The target is an NAD-dependent protein deacylase from Phycisphaerae.

Target sequence: MDSQAIKQAAVLLMQAKSVCVSTGAGMSAESGMPTFRDDETGLWSKFNPDELATPQAFRRDPVKVWAWYRWRRQELAKIQPHAGHITLAEWEQRVPDFVLVTQNIDGLHHRAGSKNVLELHGRLDVARCTFCDYQVQGLEDLGPDPACPLCQKRLRPGVVWFNEPLPGEAIEAAFDAARRCQVFLLIGTSGVVQPAASLAGVAKSMGAAVIEVNPNATELSYLADAIVRAGCRDALTEIDAAWRRMAS

Starting minibinder sequence: GLLKKFYKVYYTLYTQGGAKELEKLIKKYYKEAMASGTREAILDMKTIVVASLMIVREGQKNPDKTEEEYKELDELDKVLKKYEKILKEKLAQ

Predicted starting complex, target first:
Amino acid sequence: MDSQAIKQAAVLLMQAKSVCVSTGAGMSAESGMPTFRDDETGLWSKFNPDELATPQAFRRDPVKVWAWYRWRRQELAKIQPHAGHITLAEWEQRVPDFVLVTQNIDGLHHRAGSKNVLELHGRLDVARCTFCDYQVQGLEDLGPDPACPLCQKRLRPGVVWFNEPLPGEAIEAAFDAARRCQVFLLIGTSGVVQPAASLAGVAKSMGAAVIEVNPNATELSYLADAIVRAGCRDALTEIDAAWRRMAS
Amino acid sequence: GLLKKFYKVYYTLYTQGGAKELEKLIKKYYKEAMASGTREAILDMKTIVVASLMIVREGQKNPDKTEEEYKELDELDKVLKKYEKILKEKLAQ
């Protein structure tokens, strides 16, 4: 792990009064959240997202789609936030203006203590009525085709599917945060999923320093002023240690 | 408002081969923002322009595009760069 990049990232964060963070799948993977490729049963690894994660797929076969989300909810119930999640929550307490934008649907940032979190793709632990305003949060098994207790219409997973609009208030807030931040962190993202890719470009265009944390190069690496080529947990804890040493 | 414009731009960006349609949309929004002239409208338009540039530059690196698609992306890149420069200057005033 590059000690100069760690020090550079710590200096940038220590001087910043406004920080915007974007996290993706790499952040959740280190807590043990399985990818499609990691499905030990082999049942779900053969499908692409448009076969299971669209409104059309749900209308065609709600039981099949719920079976997939029930499996993912079961896997989520087995994992905990890691030290990187905890570190980001602690940084929120040190920086006056701190906004965390996430593509992830696992709620691990909230569980780690982060408060100002913009969840662009909804939550895996939410089910909501397809007809009325009812929703429920939690990982309890809802069965193969759960009904709303208020109106008896079908419940759906509380995630944002392909071809569904992203939550407009959350997106507007994410772009506002990116436009005002002095430091923008790209953590565990591939950079190809919009709008996350555009947030970093906007922050850079407004004069922010960009820090990338990713073991691999990404399509966004050219934007970064500091790059830490390590996993999210180790990188964030090392940056935090350097920051704390400088602040003492 | 801005929410509607963000949705429209992002929808256009996700349609394959949409550089001509995105260029038309960008030019329309640019004209509206310049006519308004408020700092908020200019800042919002710059946000849209920068986001669009990110997508165009990704597409220019894709080896599977046709010669015509590259040409359309190059033309859109030029328009977006021109608008970014003008909008940056207006925000600096």
């Amino acid at each position: 792990m590059d000690s100069q990049a760690i020090k550079q990232a710590a200096v940038l964060l220590m001087q910043a009064k406004s920080v915007c963070v974007s996290t993706g799948a790499g952040m959740s993977a280190e807590s043990g959240m399985p990818t499609f490729r990691d499905d030990e049963t082999g049942l779900w690894s053969k499908f692409n997202p448009d076969e299971l994660a669209t409104p059309q797929a749900f209308r065609r076969d709600p039981v099949k789609v719920w079976a997939w989300y029930r499996w993912r909810r079961q896997e989520l119930a087995k994992i905990q936030p890691h030290a990187g999640h905890i570190t980001l929550a602690e940084w929120e307490q040190r920086v006056p203006d701190f906004v965390l934008v996430t593509q992830n649907i696992d709620g691990l940032h909230h569980r780690a203590g982060s408060k100002n979190v913009l969840e662009l793709h909804g939550r895996l632990d939410v089910a909501r009525c397809t007809f009325c305003d009812y929703q429920v949060q939690g990982l309890e098994d809802l069965g193969p085709d759960p009904a709303c207790p208020l109106c008896q219409k079908r419940l759906r997973p509380g995630v944002v599917w392909f071809n569904e609009p992203l939550p407009g208030e959350a997106i507007e807030a994410a772009f506002d945060a990116a436009r005002r931040c002095q430091v923008f962190l790209l953590i565990g993202t591939s950079g190809v999923v919009q709008p996350a890719a555009s947030l970093a470009g906007v922050a850079k265009s407004m004069g922010a320093a960009v820090i990338e944390v990713n073991p691999n190069a990404t399509e966004l690496s050219y934007l970064a002023d500091a790059i830490v080529r390590a996993g999210c947990r180790d990188a964030l804890t090392e940056i935090d240690a350097a920051w704390r040493r400088m602040a003492s | 408002g801005l929410l509607k414009k963000f949705y429209k731009v992002y929808y256009t960006l996700y349609t394959q081969g949409g550089a001509k349609e995105l260029e038309k949309l960008i030019k329309k929004y640019y004209k509206e923002a310049m006519a308004s002239g408020t700092r908020e409208a200019i800042l919002d338009m710059k946000t849209i322009v920068v986001a669009s540039l990110m997508i165009v530059r990704e597409g220019q690196k894709n080896p599977d595009k046709t010669e015509e698609e590259y040409k359309e992306l190059d033309e859109l890149d030029k328009v977006l760069k021109k608008y970014e420069k003008i909008l940056k200057e207006k925000l600096a005033q």

The structures and effects on binding described here are computed predictions, plausible estimates rather than measurements.

The first variant changes D to E at binder position 44, and predicted binding is essentially unchanged. In helix 3, D44 forms a salt bridge with target R179, whereas the longer glutamate only grazes it, suggesting that this ion pair is dispensable. The starting design remains the template, the best design so far, on which each variant is built.

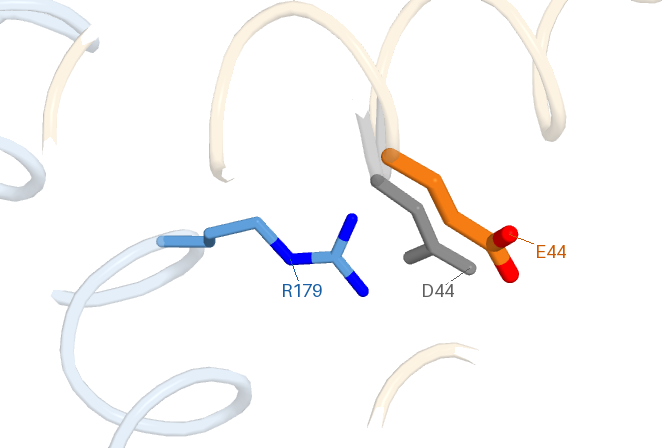
D to E at position 44 beside target R179, with the old side chain gray, the new one orange and the target blue. These views use one predicted model apiece and draw its polar contacts as dashes; the text goes by what most predictions agree on, which may be fewer bonds.

Changing T to W at position 47 greatly reduces predicted binding. The threonine lies against target F175, R179 and V202 and hydrogen-bonds to R179. With tryptophan the binder cannot be placed reliably, probably because the indole is too large for this space. T47 stays.

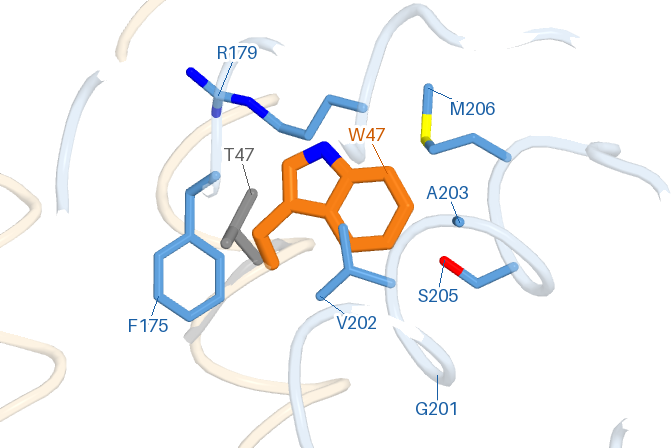
T to W at position 47, overlaid on the template's pose, with target F175, R179, V202 and their neighbours.

L to N at position 43 with A to Q at position 51 also sharply reduces predicted binding. In the template, L43 contacts target R179 and M206, its backbone hydrogen-bonding to R179, while A51 just reaches target S198. The variant's placement is uncertain, so neither lost nonpolar contact nor added bulk can be singled out. Both changes are dropped.

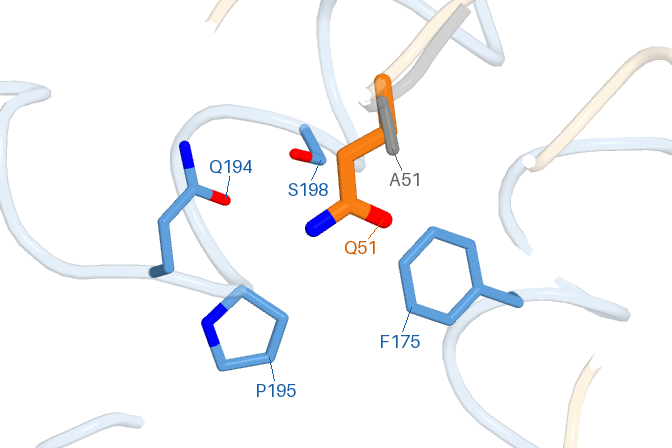
A to Q at position 51, overlaid on the template's pose, with target F175, Q194, P195 and S198.

With L to N at position 3 and E to S at position 58, predicted binding improves. In helix 1, L3 rests against target G168 and E172; asparagine keeps the E172 contact and adds a hydrogen bond to it. Serine gives up faint contacts with target V192 and E219, and binder Y7 loses its hydrogen bond to the target L166 backbone. Neither change can be credited alone, and both enter the template.

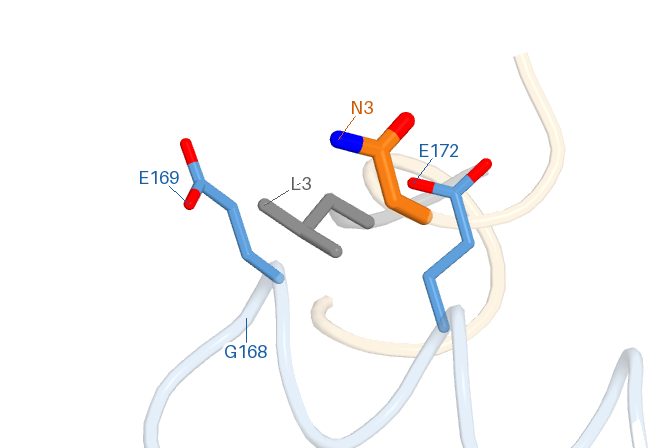
L to N at position 3, with target G168, E169 and E172.

A to V at position 51 strongly reduces predicted binding. In this template the alanine touches target F175, and its backbone hydrogen-bonds to target S198. Valine contacts both but loses the bond, as though its branched side chain prevents helix 3 from seating closely. Alanine is kept.

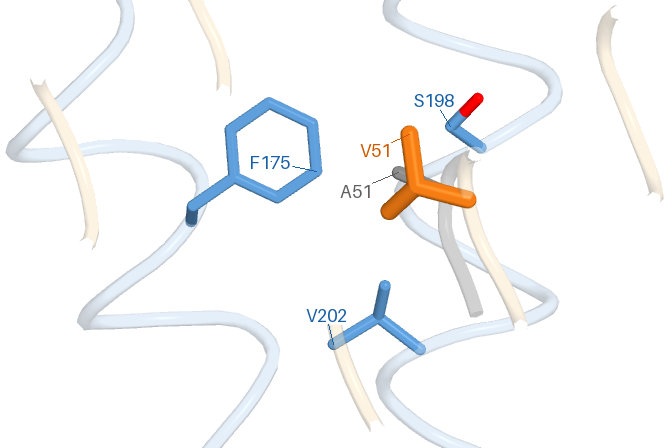
A to V at position 51, with target F175, S198 and V202.

Changing Y to P at position 7 improves predicted binding. The tyrosine leans on target P165, while proline only brushes target L166. These contacts do not explain the gain, although removing a large ring may let helix 1 settle differently. P7 is carried forward.

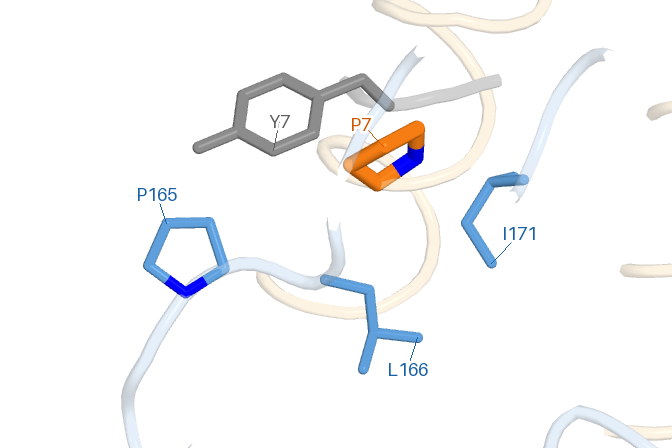
Y to P at position 7, with target P165, L166 and I171.

N to L at position 3 improves predicted binding and returns leucine to the template. Asparagine touches target G168 and E172, whereas leucine now spans E172, F175 and D176, plausibly offering the aromatic ring a better nonpolar partner. Binder P7 and K46 gain contacts with target I171 and M206, respectively, while binder T47 and K61 lose packing against target R179 and E219.

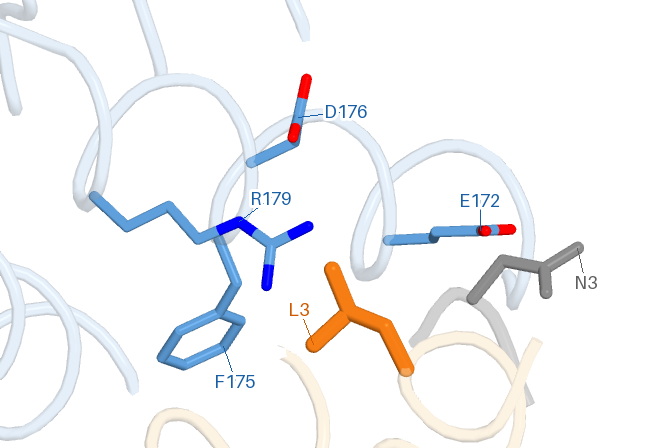
N to L at position 3, with the old binder overlaid on the new pose beside target E172, F175, D176 and R179.

K to E at position 82 leaves predicted binding about the same. Neither residue at this helix 4 position engages the target consistently, which fits the indifference to charge reversal. The template keeps lysine.

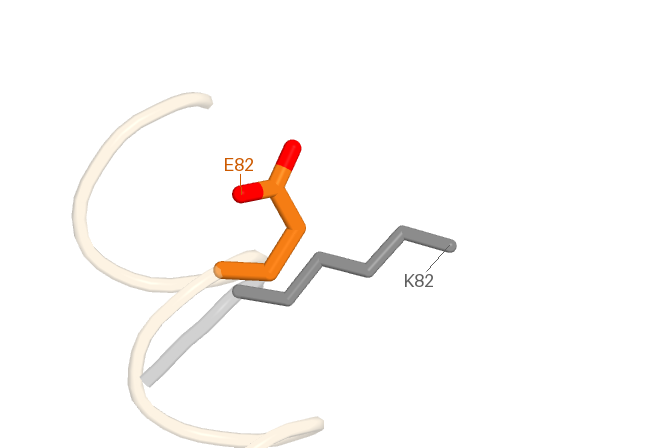
K to E at position 82, with no target residue near enough to draw.

When K to W at position 46 accompanies I to N at position 55, predicted binding is reduced. Tryptophan touches target S205 as well as lysine's partner M206, and asparagine adds a hydrogen bond to the existing contact with target Q194. However, binder L3, P7 and Y10 lose their respective contacts with target D176, G168 and P195. Local gains on helix 3 may come at the expense of helix 1, and the pair is set aside.

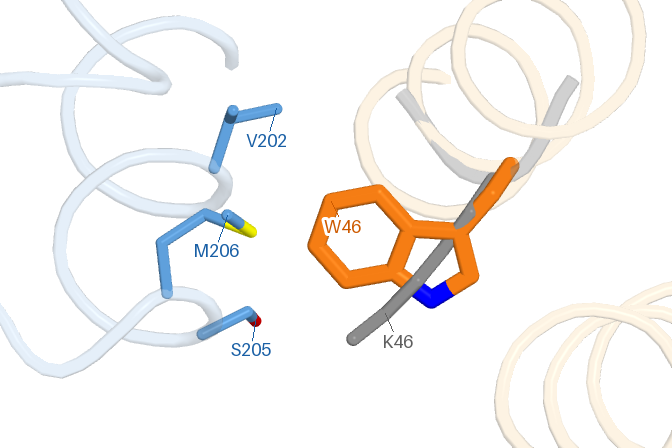
K to W at position 46, with target V202, S205 and M206.

A to T at position 51 brings a large reduction in predicted binding. Threonine touches target S198 but loses alanine's backbone hydrogen bond to it and the contact with target F175; binder L3 and P7 also shed contacts. Since polar threonine and nonpolar valine both fare badly, their branched bulk is the likely problem. A51 remains.

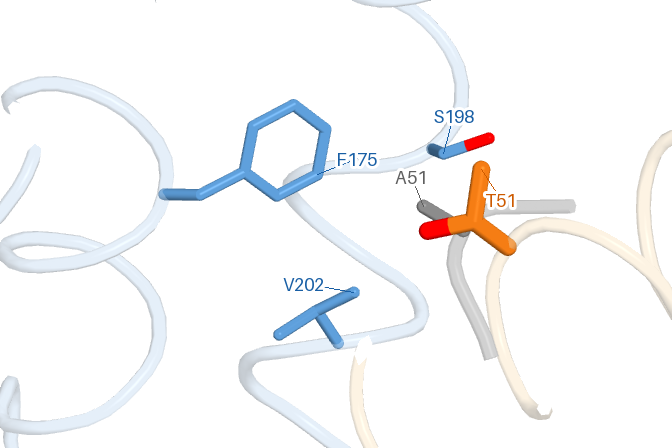
A to T at position 51, with target F175, S198 and V202.

Combining L to H at position 3 with V to A at position 50 greatly reduces predicted binding. Histidine hydrogen-bonds to target E172 but lacks leucine's reach to F175 and D176. Alanine retains valine's contact with target V202 but not with S205. Either loss of packing could be responsible, and neither change is kept.

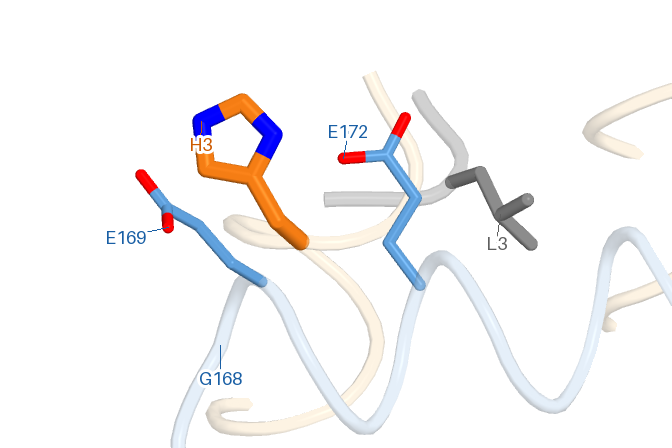
L to H at position 3, with the old binder overlaid on the new pose beside target G168, E169 and E172.

With K to R at position 46, predicted binding holds roughly steady. Arginine exchanges lysine's contact with target M206 for a hydrogen bond to the target S205 backbone, while binder P7 and Y10 lose some packing. The trade appears even, and the template stands.

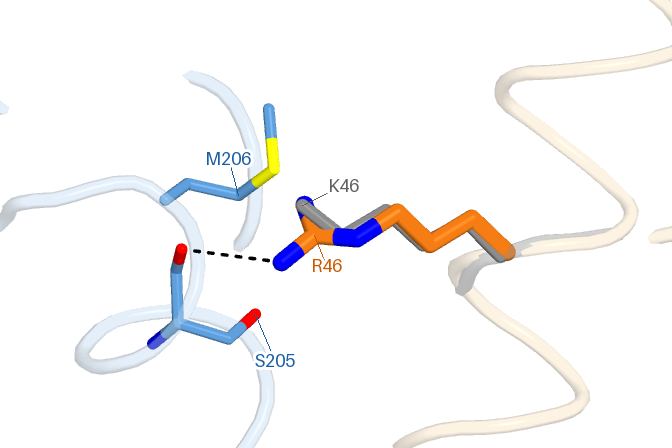
K to R at position 46, with target S205 and M206.

G to D at position 18, R to M at position 57 and S to E at position 58 together improve predicted binding. Serine only skims target V192 and Q194, whereas the longer glutamate hydrogen-bonds to Q194. Positions 18 and 57 make no lasting target contact before or after. Binder Y10 gains contact with target I171, and binder T47 loses its hydrogen bond to target R179. The Q194 bond is a plausible contributor but is not tested alone. All three changes join the template.

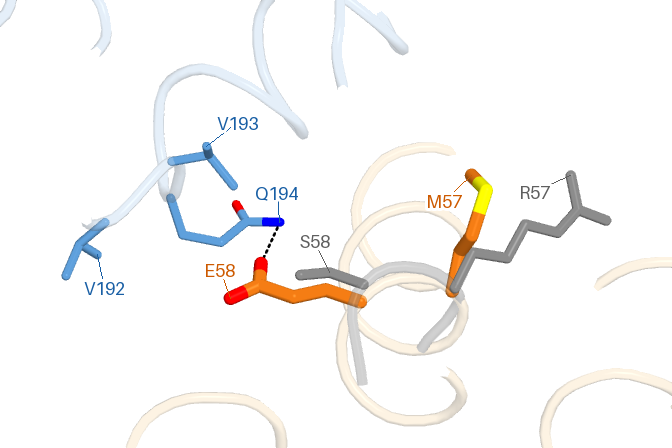
S to E at position 58 and R to M at position 57, with target V192, V193 and Q194.

For L to V at position 3, F to M at position 6 and E to V at position 58, predicted binding is much reduced. The shorter V3 scarcely reaches leucine's partners, target E172 and D176. M6 preserves contact with target I171 and F175, while V58 touches target V192 and Q194 without glutamate's hydrogen bond. Binder Y10 shifts from target L166 and I171 to F175, forming hydrogen bonds to Q194 and S198 that apparently do not compensate. The variant is discarded.

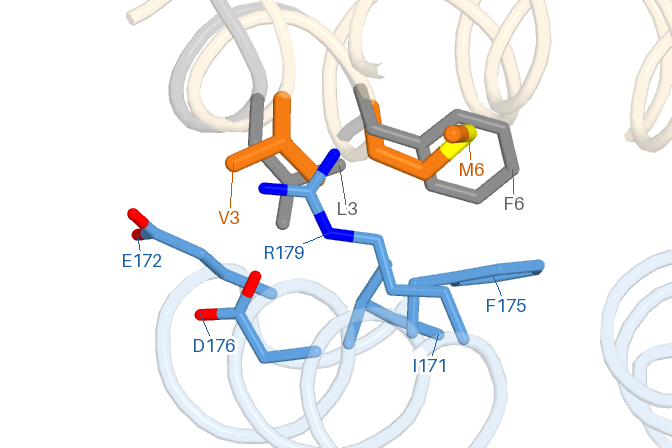
L to V at position 3 and F to M at position 6, with target I171, E172, F175, D176 and R179.

Y to I at position 11 with E to S at position 40 reduces predicted binding. Isoleucine, like tyrosine, meets target P165, while serine loses glutamate's marginal contact with target R179. Other contacts shift, including losses at binder P7, Y10 and K46. Less surface against P165 or weaker attraction to R179 could each matter. The template is retained.

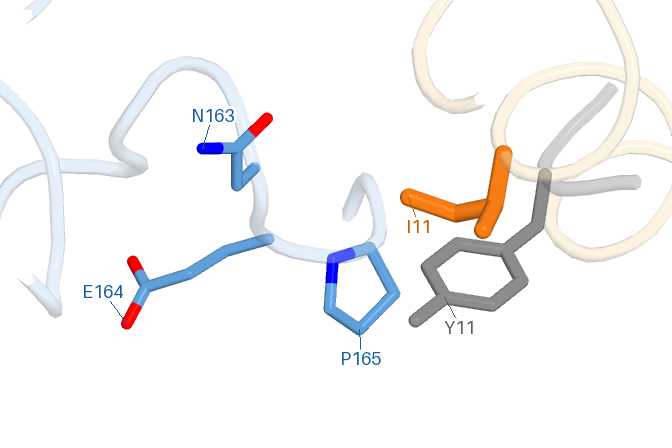
Y to I at position 11, with target N163, E164 and P165.

Pairing L to P at position 3 with A to V at position 51 severely reduces predicted binding. Proline keeps contact with target E172 but not D176, and valine again forfeits the backbone hydrogen bond to target S198. Valine's effect in isolation could account for the loss, leaving proline's share unclear. Neither is adopted.

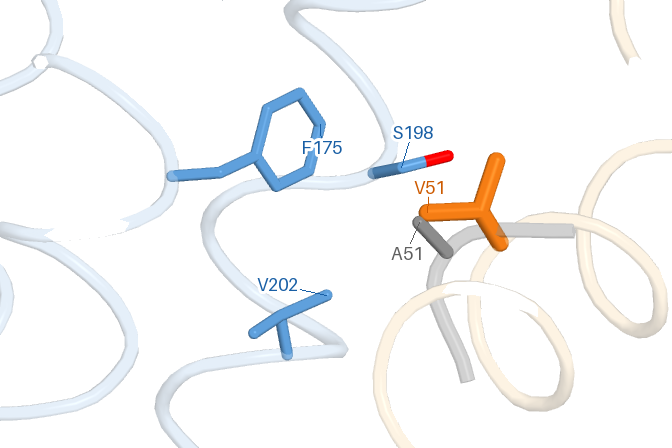
A to V at position 51, with target F175, S198 and V202.

L to G at position 22 with K to E at position 82 improves predicted binding, and both enter the template. These positions, in helices 2 and 4, have no persistent target contact in either form, and binder Y10 loses contact with target I171, so the interface offers no explanation. E82 alone is neutral in an earlier template, which tentatively points to G22 or the combination.

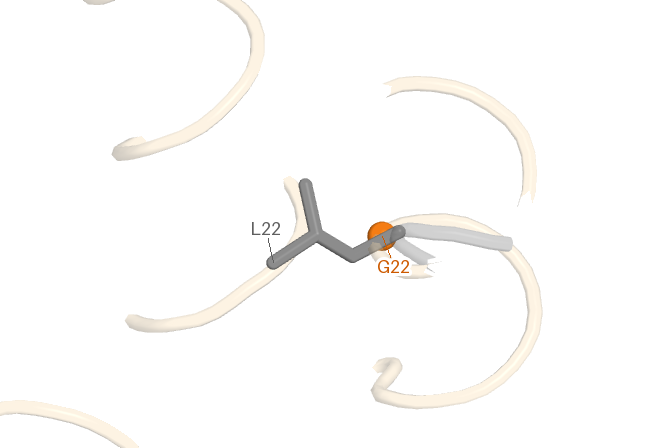
L to G at position 22, with no target residue near enough to draw.

This variant is the best overall, with a confidently modelled interface and greatly improved predicted binding relative to the start. It differs from the starting design by P7, D18, G22, M57 and E82.

Final sequence: GLLKKFPKVYYTLYTQGDAKEGEKLIKKYYKEAMASGTREAILDMKTIVVASLMIVMEGQKNPDKTEEEYKELDELDKVLKEYEKILKEKLAQ

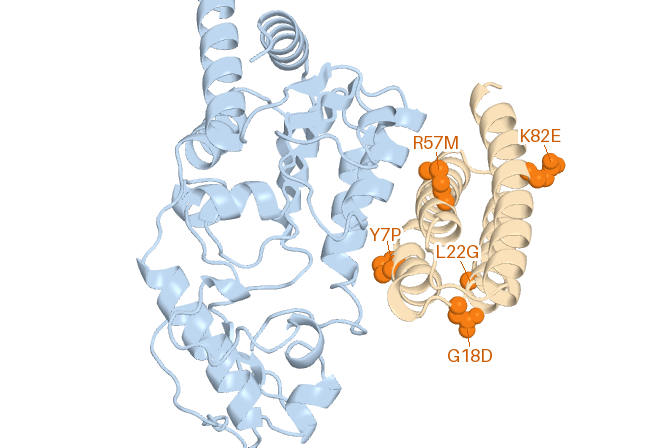
The final complex, with the target pale blue, the binder pale orange and side chains that differ from the start as orange spheres.

The predictions favor a binder that lays helices 1 and 3 over the largely nonpolar target surface around I171, F175 and V202. On helix 3, they favor compact side chains at the centre: A51 against target F175 with its backbone bonded to S198, T47 against F175 and V202, and probably V50 against V202 and S205. Binder M54, never varied, extends this face over target A197, S198 and G201.

On helix 1, leucine is favored over asparagine at position 3, where it reaches target F175, and proline over tyrosine at position 7, beside target G168 and I171. Binder F6, Y10, Y11 and Y14 supply aromatic packing around them.

The polar edge appears more forgiving. Position 44 accepts either acidic residue near target R179, and position 46 accepts lysine or arginine near target S205 and M206. Binder E58 hydrogen-bonds to target Q194, although serine there also appears in an improved variant. The predictions argue most clearly against enlarging A51 or putting tryptophan at position 47, and more tentatively against gaining a hydrogen bond at the cost of nonpolar packing.